Scientist: The target is an SRPBCC family protein from Bacteria.
Target sequence: MTQRSVVHGTFTLERIYPASPERVFSAWADQKSKARWFAIVERWEILEYRLDFQVGGREIWRGGPQGETVHRNETIFRDIVPNRRIIYAYDMFVGDTRHSVSLATVLFEPHAEGTRLTFTEQGAYLDGVSDGPEGRLHGWGVLLDSLTTEVAGGLASG
Starting binder: MSEELIRRVIEEILEALRELEGEEEREVELEFETEEARYRIAIEIIGDLVIAEIERRSPGVTDRVGPLETRPEDLLEIVRRTLRVFLR

Computed backbone of the complex, before any changes:
């Protein structure tokens, strides 16, 4: 099917992490830390992960189930306020097919129990091949849940 | 189990919309709970424009789809798909 279409959507995830804003932010900024909670997917082969964490820098993730089509995320960072805010645009591909283009905003706010992280995505989900905003929310939800282990010093979980 | 709950929620939305039949502007808000979370569904219909928001909340966790724009004929499937994700 090659009918061209776009679904626009917004979703928001909030999590309270038992760590300082500086610690939670560092898990997004440091390649080794982010690889543990973001890049590693259980039962998937990770082919490439690189993070250049600066405005104008890029993040590249490539991976997928062994022997199957490669999934690829390409990110460019647009705004970074240390320990407070990250804004980036990212593309998601499966094989040569673009599934979506998104703007993501991550806010880090002090909270009595640590840090309130707010993740908001505004996306264009393309041509009926994308999982849509609800499916994308699920994927980010799993990732943000595993971030709890990373900021508490535990092993990343997938 | 989750499919039965989803079916009941869909039926409740339809019933609420039927009560507003004939009005130029229709608004429905529905809340329910499970052992794990509280849920809110907000739907506004103005002519052919539908605005929907679906939220799941538990301690320290909020997941929200929307607000999103869609068509009346697509509304129930979007609600159904979102609830399948939230009720996993």
């Amino acid at each position: 099917m090659t009918q061209r279409s776009v679904v626009h959507g917004t979703f928001t995830l909030e999590r309270i992490y038992p760590a300082s804003p500086e610690r939670v932010f560092s898990a997004w900024a440091d390649q080794k830390s982010k690889a543990r909670w973001f890049a590693i997917v259980e039962r998937w082969e990770i082919l490439e992960y690189r993070l250049d964490f600066q405005v104008g820098g890029r993040e590249i993730w490539r991976g997928g189930p062994q022997g199957e089509t490669v999934h690829r995320n390409e990110t460019i960072f647009r705004d970074i306020v240390p320990n407070r805010r990250i804004i980036y645009a990212y593309d998601m591909f499966v094989g040569d097919t673009r599934h979506s283009v998104s703007l993501a905003t991550v806010l880090f706010e002090p909270h009595a129990e640590g840090t309130r992280l707010t993740f908001t995505e505004q996306g264009a989900y393309l041509d009926g091949v994308s999982d849509g905003p609800e499916g994308r929310l699920h994927g980010w939800g799993v990732l943000l849940d595993s971030l709890t282990t990373e900021v508490a010093g535990g092993l990343a979980s997938g | 189990m989750s499919e039965e709950l989803i079916r009941r929620v869909i039926e409740e939305i339809l019933e609420a919309l039927r009560e507003l039949e004939g009005e130029e502007e229709r608004e429905v808000e529905l809340e329910f709970e499970t052992e794990e979370a509280r849920y809110r569904i907000a739907i506004e219909i103005i002519g052919d424009l539908v605005i929907a928001e679906i939220e799941r909340r538990s301690p320290g966790v909020t997941d929200r789809v929307g607000p999103l724009e869609t068509r009346p004929e697509d509304l129930l499937e979007i609600v159904r798909r979102t609830l399948r994700v939230f009720l996993r």
The structures here are computer models, and every statement about binding is a prediction scored from those modelled interfaces, not a measurement. The first variant carries two mutations, valine in place of Ile46 and glutamate in place of Asp63. How does it fare?

Colleague: It is much less likely to bind than the starting design, by the model, so the start remains the incumbent. Ile46, on strand 2, has no steady contact with the target before or after. Asp63, on strand 4, packs against the target's Leu13 and Leu137 and forms a salt bridge with its Arg15. Glutamate is also acidic and keeps all of that, so the contacts don't explain the drop, and the pair can't be separated.

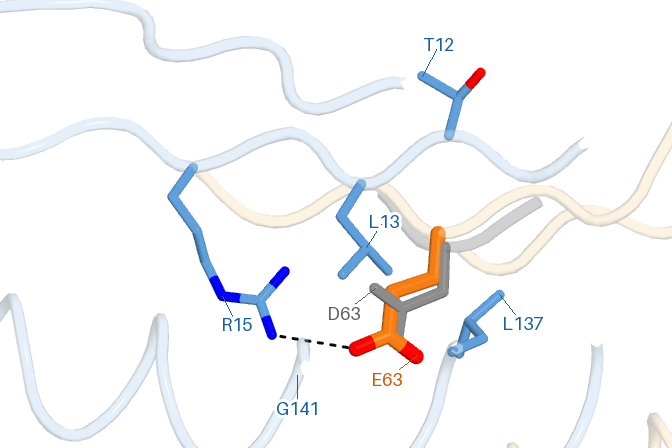
Glutamate in place of the binder's Asp63, with the old side chain in gray, the new one in orange and target residues, including Leu13, Arg15 and Leu137, in blue. Only one of the repeated predictions is pictured each time, with dashes for its possible hydrogen bonds; the discussion ignores those that don't recur across predictions.

Scientist: Next, tyrosine in place of Asp63 together with glutamine in place of Arg64. What happens?

Colleague: Predicted binding is far weaker, and the incumbent stays. The model no longer places this binder reliably, so there are no new contacts to read. In the incumbent, Asp63 pairs with the target's Arg15, while Arg64 packs on the target's Thr12 and shares a backbone-to-backbone hydrogen bond with it. Both mutations remove a charge, and losing the acid opposite Arg15 probably hurts, though the variant can't say which change matters more.

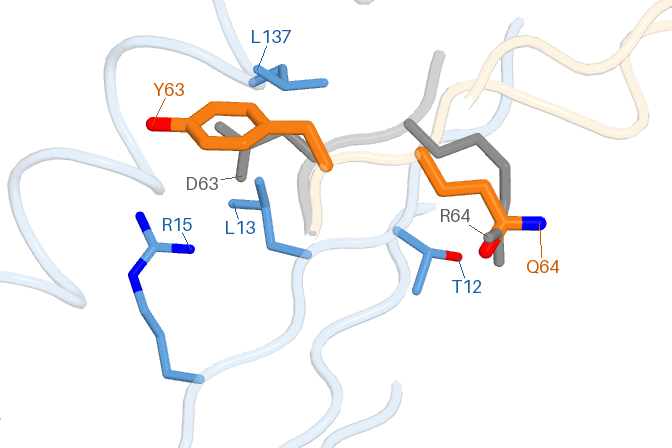
Tyrosine in place of Asp63 and glutamine in place of Arg64 on the binder, near the target's Thr12, Leu13, Arg15 and Leu137.

Scientist: Now a single mutation on the same strand: glycine in place of Val61.

Colleague: The model calls it deleterious, so it isn't kept. Val61 packs against the target's Arg15; glycine, with no side chain to offer, only grazes Glu14 and Arg15. The neighboring Gly60 also loses its backbone hydrogen bond with the target's Ile16. The likeliest reason is simply the missing side chain.

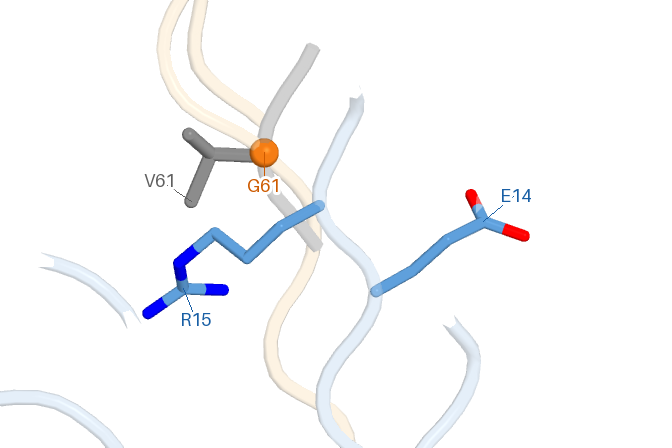
Glycine in place of the binder's Val61, beside the target's Glu14 and Arg15.

Scientist: Alanine in place of Gly60, plus serine in place of Arg64?

Colleague: That variant is much less likely to bind, by the model, and the incumbent holds. Alanine at 60 keeps the backbone hydrogen bond with the target's Ile16. Serine at 64 keeps the one with Thr12 but no longer packs on that residue. Serine's short, uncharged side chain may be the problem, but the two mutations came together.

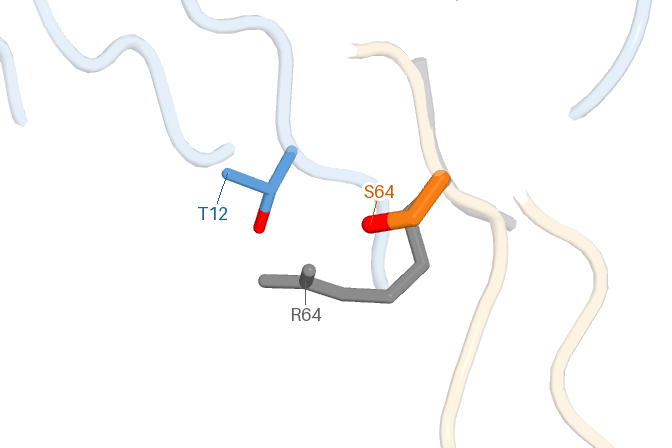
Serine in place of the binder's Arg64, beside the target's Thr12.

Scientist: Moving to helix 2, what does arginine in place of Phe86 do?

Colleague: The modelled interaction gets much weaker; Phe86 stays. Its aromatic ring packs on the target's Leu137, whereas arginine hardly meets that residue. A charged side chain is a poor partner for a greasy leucine, which probably accounts for the loss.

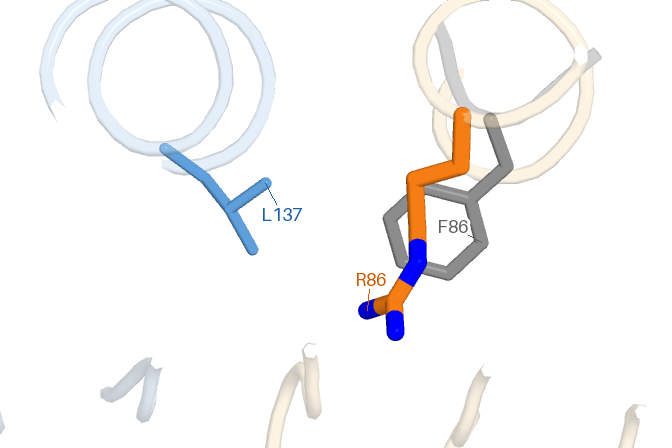
Arginine in place of the binder's Phe86, beside the target's Leu137.

Scientist: Back on strand 4: leucine in place of Val61 and serine in place of Thr62.

Colleague: Predicted binding is weaker, so neither mutation is carried forward. Leucine still packs on the target's Arg15, and serine still shares a backbone hydrogen bond with its Glu14. The listed contacts survive intact and don't explain the result, nor do they show which mutation is responsible.

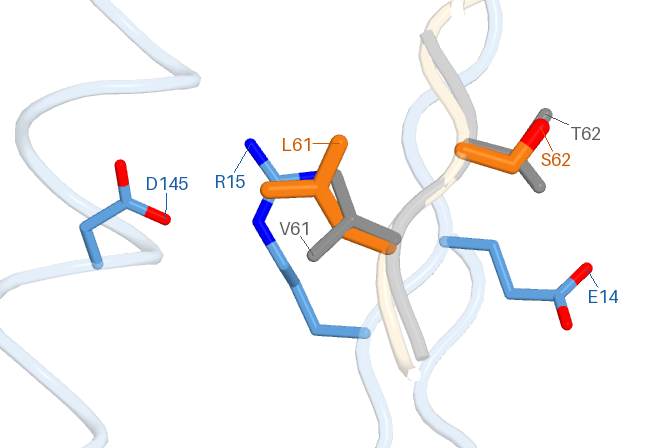
Leucine in place of Val61 and serine in place of Thr62 on the binder, near the target's Glu14, Arg15 and Asp145.

Scientist: And threonine in place of Pro67, in the loop after that strand?

Colleague: It is less likely to bind than the incumbent, which is unchanged. Pro67 makes only slight contact with the target's Thr10, and threonine makes equally slight contact with His8. That small shift doesn't account for the loss. Proline's stiffness may help hold the loop, but the contacts can't confirm it.

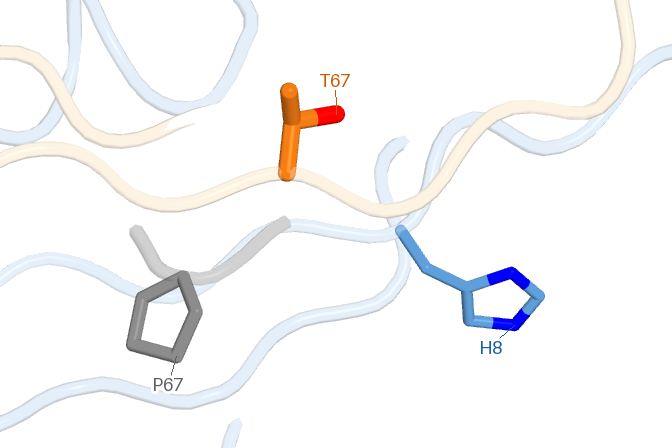
Threonine in place of the binder's Pro67, near the target's His8, with the old binder laid onto the new pose.

Scientist: Try alanine in place of Gly66 with lysine in place of Arg81.

Colleague: This pair is predicted to be deleterious, and the incumbent stays. Alanine 66 keeps its backbone hydrogen bond with the target's Thr10. On helix 2, Arg81 packs on the target's Glu134 and forms a salt bridge with it; lysine still packs there, but the salt bridge is gone. Arg64 also stops packing on the target's Thr12. The weakened charge pairing may contribute, though the mutations aren't isolated.

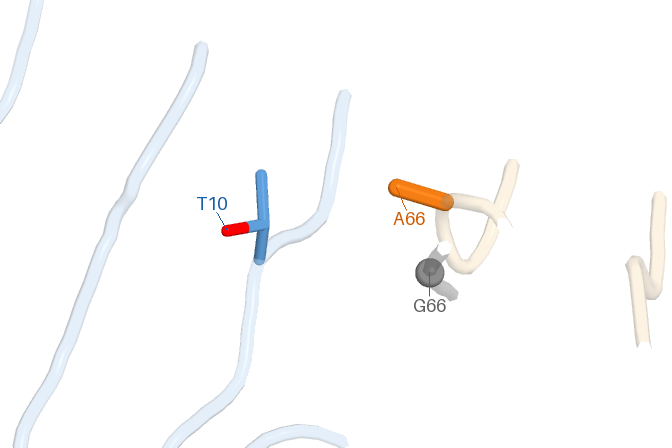
Alanine in place of the binder's Gly66, beside the target's Thr10.

Scientist: Serine in place of Val61, and leucine in place of Val65?

Colleague: The model favors this one: predicted binding is stronger, and both mutations enter the new incumbent. Ser61 still packs on the target's Arg15 and adds a hydrogen bond to it. Val65 packs only on the target's Glu134, while the larger leucine reaches Pro133, Glu134 and Leu137. Arg81 gains a hydrogen bond to the backbone of the target's Asp131, although Val85 stops packing on Glu134. More polar contact at 61 and more greasy contact at 65 could both help; credit can't be divided.

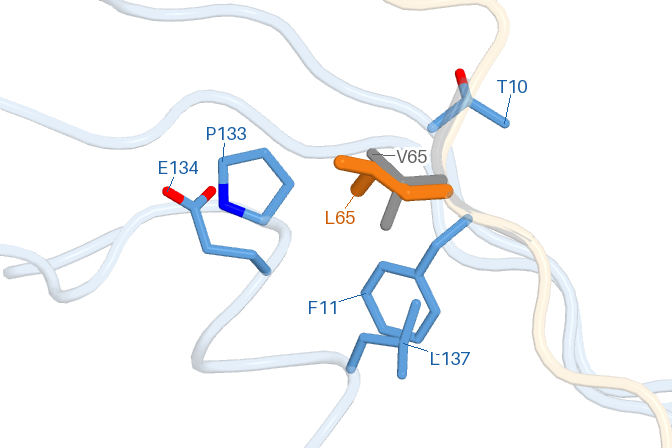
Leucine in place of the binder's Val65, near the target's Thr10, Phe11, Pro133, Glu134 and Leu137.

Scientist: On that new incumbent, what about valine in place of Thr62?

Colleague: Predicted to be neutral, so Thr62 stays. Its backbone hydrogen bonds to the target's Glu14 and Arg15 don't depend on the side chain, and valine keeps them. Valine also packs on Glu14, but Ser61 no longer packs on Arg15. The gain and loss may roughly cancel.

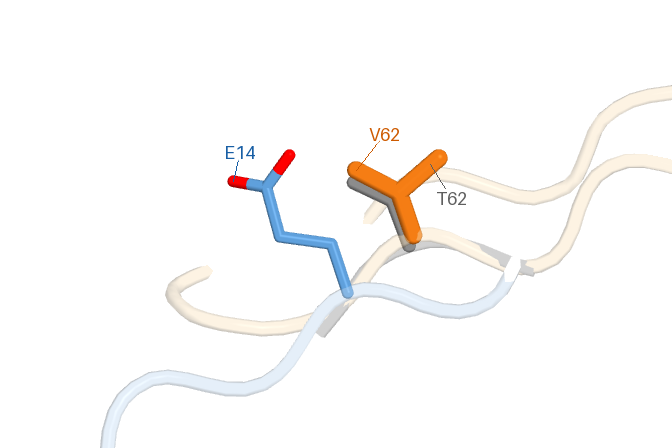
Valine in place of the binder's Thr62, beside the target's Glu14.

Scientist: Asparagine in place of Leu68, in the loop?

Colleague: That mutation is predicted to be beneficial, and it joins the incumbent. Leu68 only brushes the target's His8 and Gly9. Asparagine packs on Gly9, and its side chain hydrogen-bonds to the backbone of Thr10. A polar side chain can use that exposed backbone where leucine can't, which likely explains the gain.

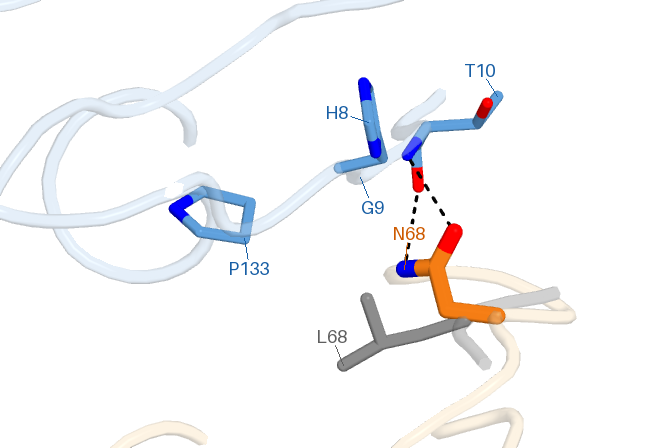
Asparagine in place of the binder's Leu68, near the target's His8, Gly9, Thr10 and Pro133.

Scientist: One residue further along, lysine in place of Glu69?

Colleague: No real change is predicted, and Glu69 is retained. It makes only slight contact with the target's His8, and lysine makes no steady contact at all. With so little at stake here, even a reversed charge seems to matter little.

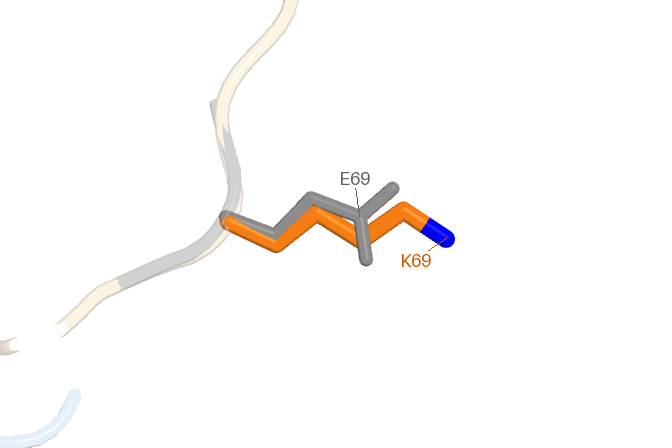
Lysine in place of the binder's Glu69, with no target residue close enough to be drawn.

Scientist: Does arginine in place of Glu69 behave differently?

Colleague: By the model it is about as likely to bind as the incumbent, which again stays. Arginine, like lysine, finds no steady partner on the target, so this position looks peripheral.

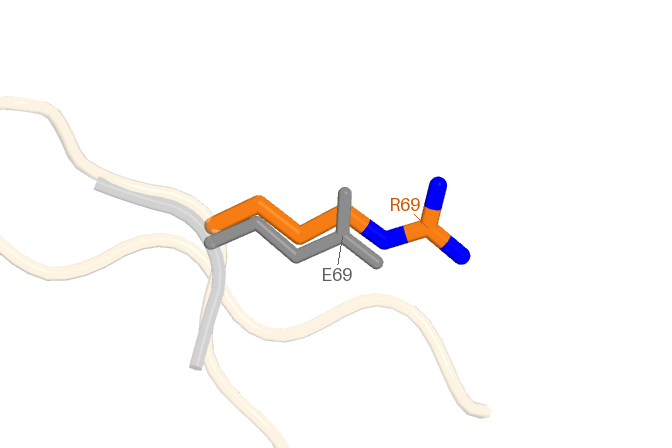
Arginine in place of the binder's Glu69, with no target residue close enough to be drawn.

Scientist: On helix 2, leucine in place of Ile78?

Colleague: The modelled interaction is essentially unchanged, and Ile78 remains. Both side chains are greasy, similar in size and only lightly in touch with the target's Glu134, so a flat result is unsurprising.

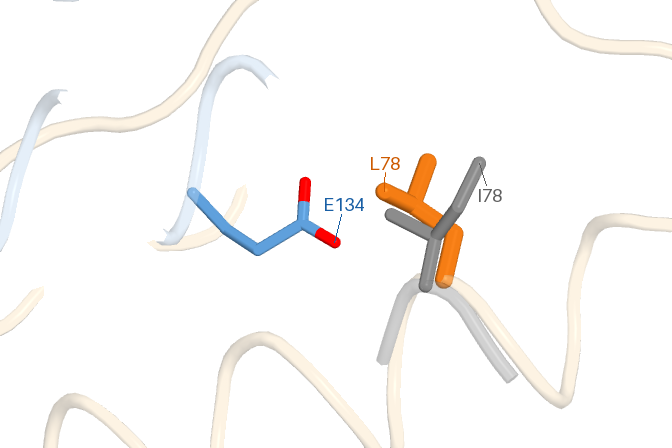
Leucine in place of the binder's Ile78, beside the target's Glu134.

Scientist: Lysine in place of Arg64, this time with nothing else altered?

Colleague: Predicted binding holds level, and the incumbent keeps Arg64. Lysine retains the backbone hydrogen bond with the target's Thr12 but gives up packing on it. Keeping the positive charge may be enough to offset that.

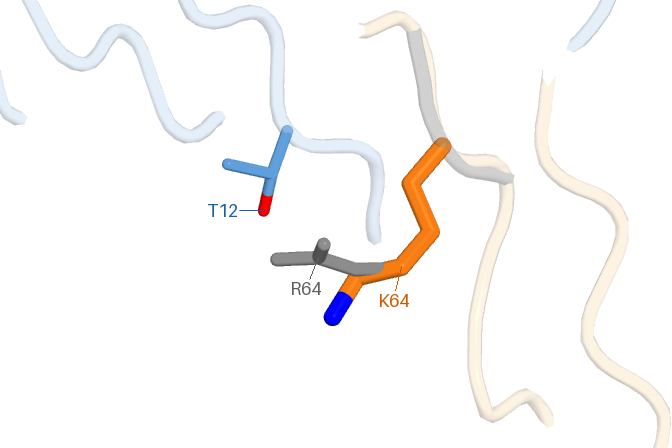
Lysine in place of the binder's Arg64, beside the target's Thr12.

Scientist: Glycine in place of Ser61, combined with glutamate in place of Asp63?

Colleague: The variant is less likely to bind, by the model, and is set aside. Glycine loses serine's hydrogen bond and packing with the target's Arg15. Glutamate 63 keeps its packing and salt bridge. Nearby, Gly60 loses its backbone bond with Ile16, Thr62 loses its backbone bond to Arg15, and Leu65 stops packing on Leu137. Losing the serine side chain is a plausible cause, but glutamate's share is unknown.

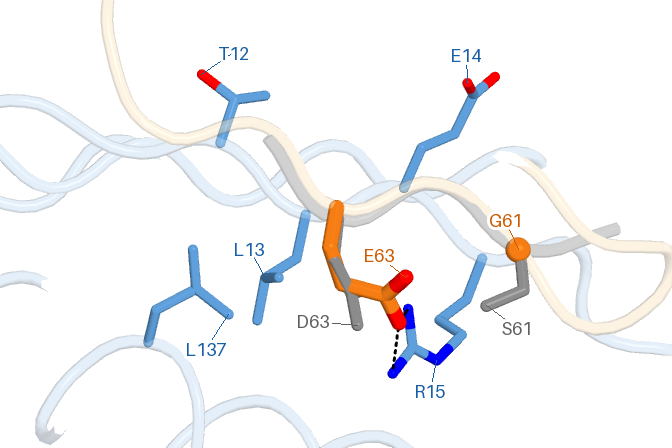
Glycine in place of Ser61 and glutamate in place of Asp63 on the binder, near the target's Thr12, Leu13, Glu14, Arg15 and Leu137.

Scientist: Alanine in place of Gly60, with valine in place of Ile78?

Colleague: Together they are predicted to be neutral, so neither is adopted. Alanine keeps the backbone hydrogen bond with the target's Ile16, and valine touches Glu134 as lightly as isoleucine does. Both are small changes that leave the contacts alone.

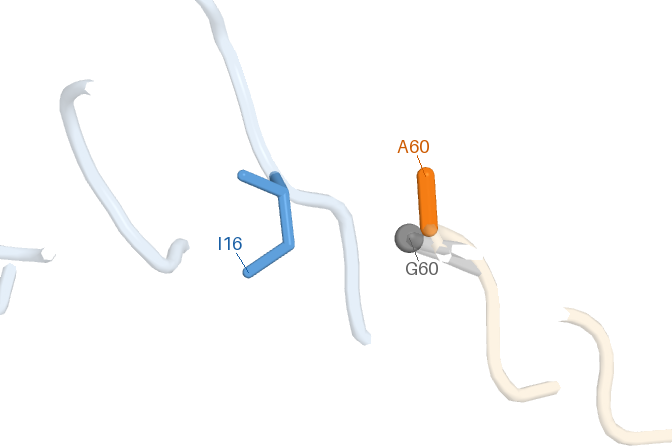
Alanine in place of the binder's Gly60, beside the target's Ile16.

Scientist: And valine in place of Asp63, with lysine in place of Ile78?

Colleague: Predicted binding is far weaker, and the incumbent stands. Valine still packs on the target's Leu13 and Leu137 but can't form the salt bridge with Arg15. Lysine 78 gains a salt bridge with Glu134, and Val85 packs there too, while Thr62 loses its backbone bond to Arg15. The lost acid at 63 probably outweighs the gains at the helix.

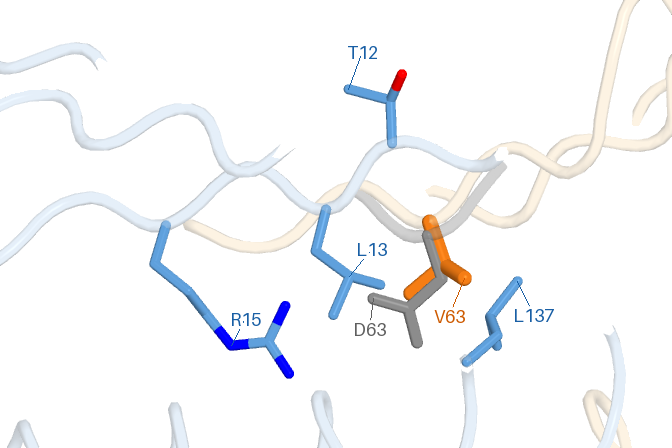
Valine in place of the binder's Asp63, near the target's Thr12, Leu13, Arg15 and Leu137.

Scientist: So which design finishes best?

Colleague: The incumbent with Ser61, Leu65 and Asn68, predicted to bind far more strongly than the start.
Final binder: MSEELIRRVIEEILEALRELEGEEEREVELEFETEEARYRIAIEIIGDLVIAEIERRSPGSTDRLGPNETRPEDLLEIVRRTLRVFLR

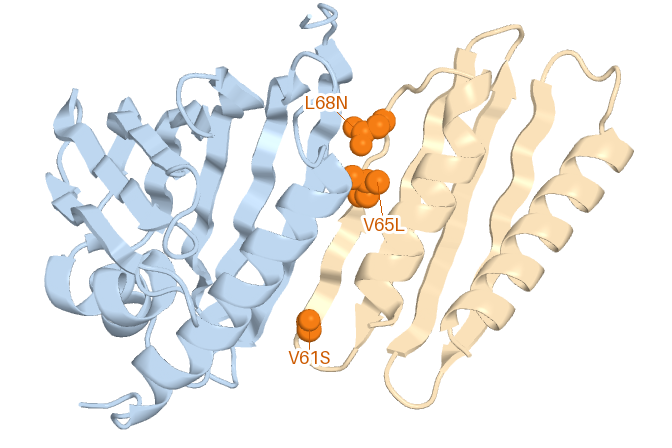
The whole final complex, with the target in pale blue, the binder in pale orange and the side chains that differ from the start as orange spheres.

Scientist: What does this target want from a binder?

Colleague: The predictions favor a strand, binder residues 60 to 66, whose backbone pairs with the target's strand from Thr10 to Ile16. Along it, position 63 wants an acid facing the target's Arg15. Aspartate is the safest choice: both variants that removed the charge did far worse, and both with glutamate also lost ground, though always alongside another mutation. Position 61 needs a side chain, and serine looks suitable; glycine is best avoided. Leucine at 65 adds greasy contact, but its benefit was seen only together with Ser61. Position 64 accepts arginine or lysine, while uncharged replacements appeared only in failing pairs.

In the loop, asparagine at 68 has the clearest support, since it was tested alone, and Pro67 is worth keeping. On helix 2, position 86 wants a greasy side chain such as phenylalanine against the target's Leu137, not a charged one. Arg81 suits the acidic Glu134, though its replacement was never tested alone. Positions 62, 69 and 78 look more forgiving: valine at 62, a positive charge at 69 and leucine at 78 each changed little.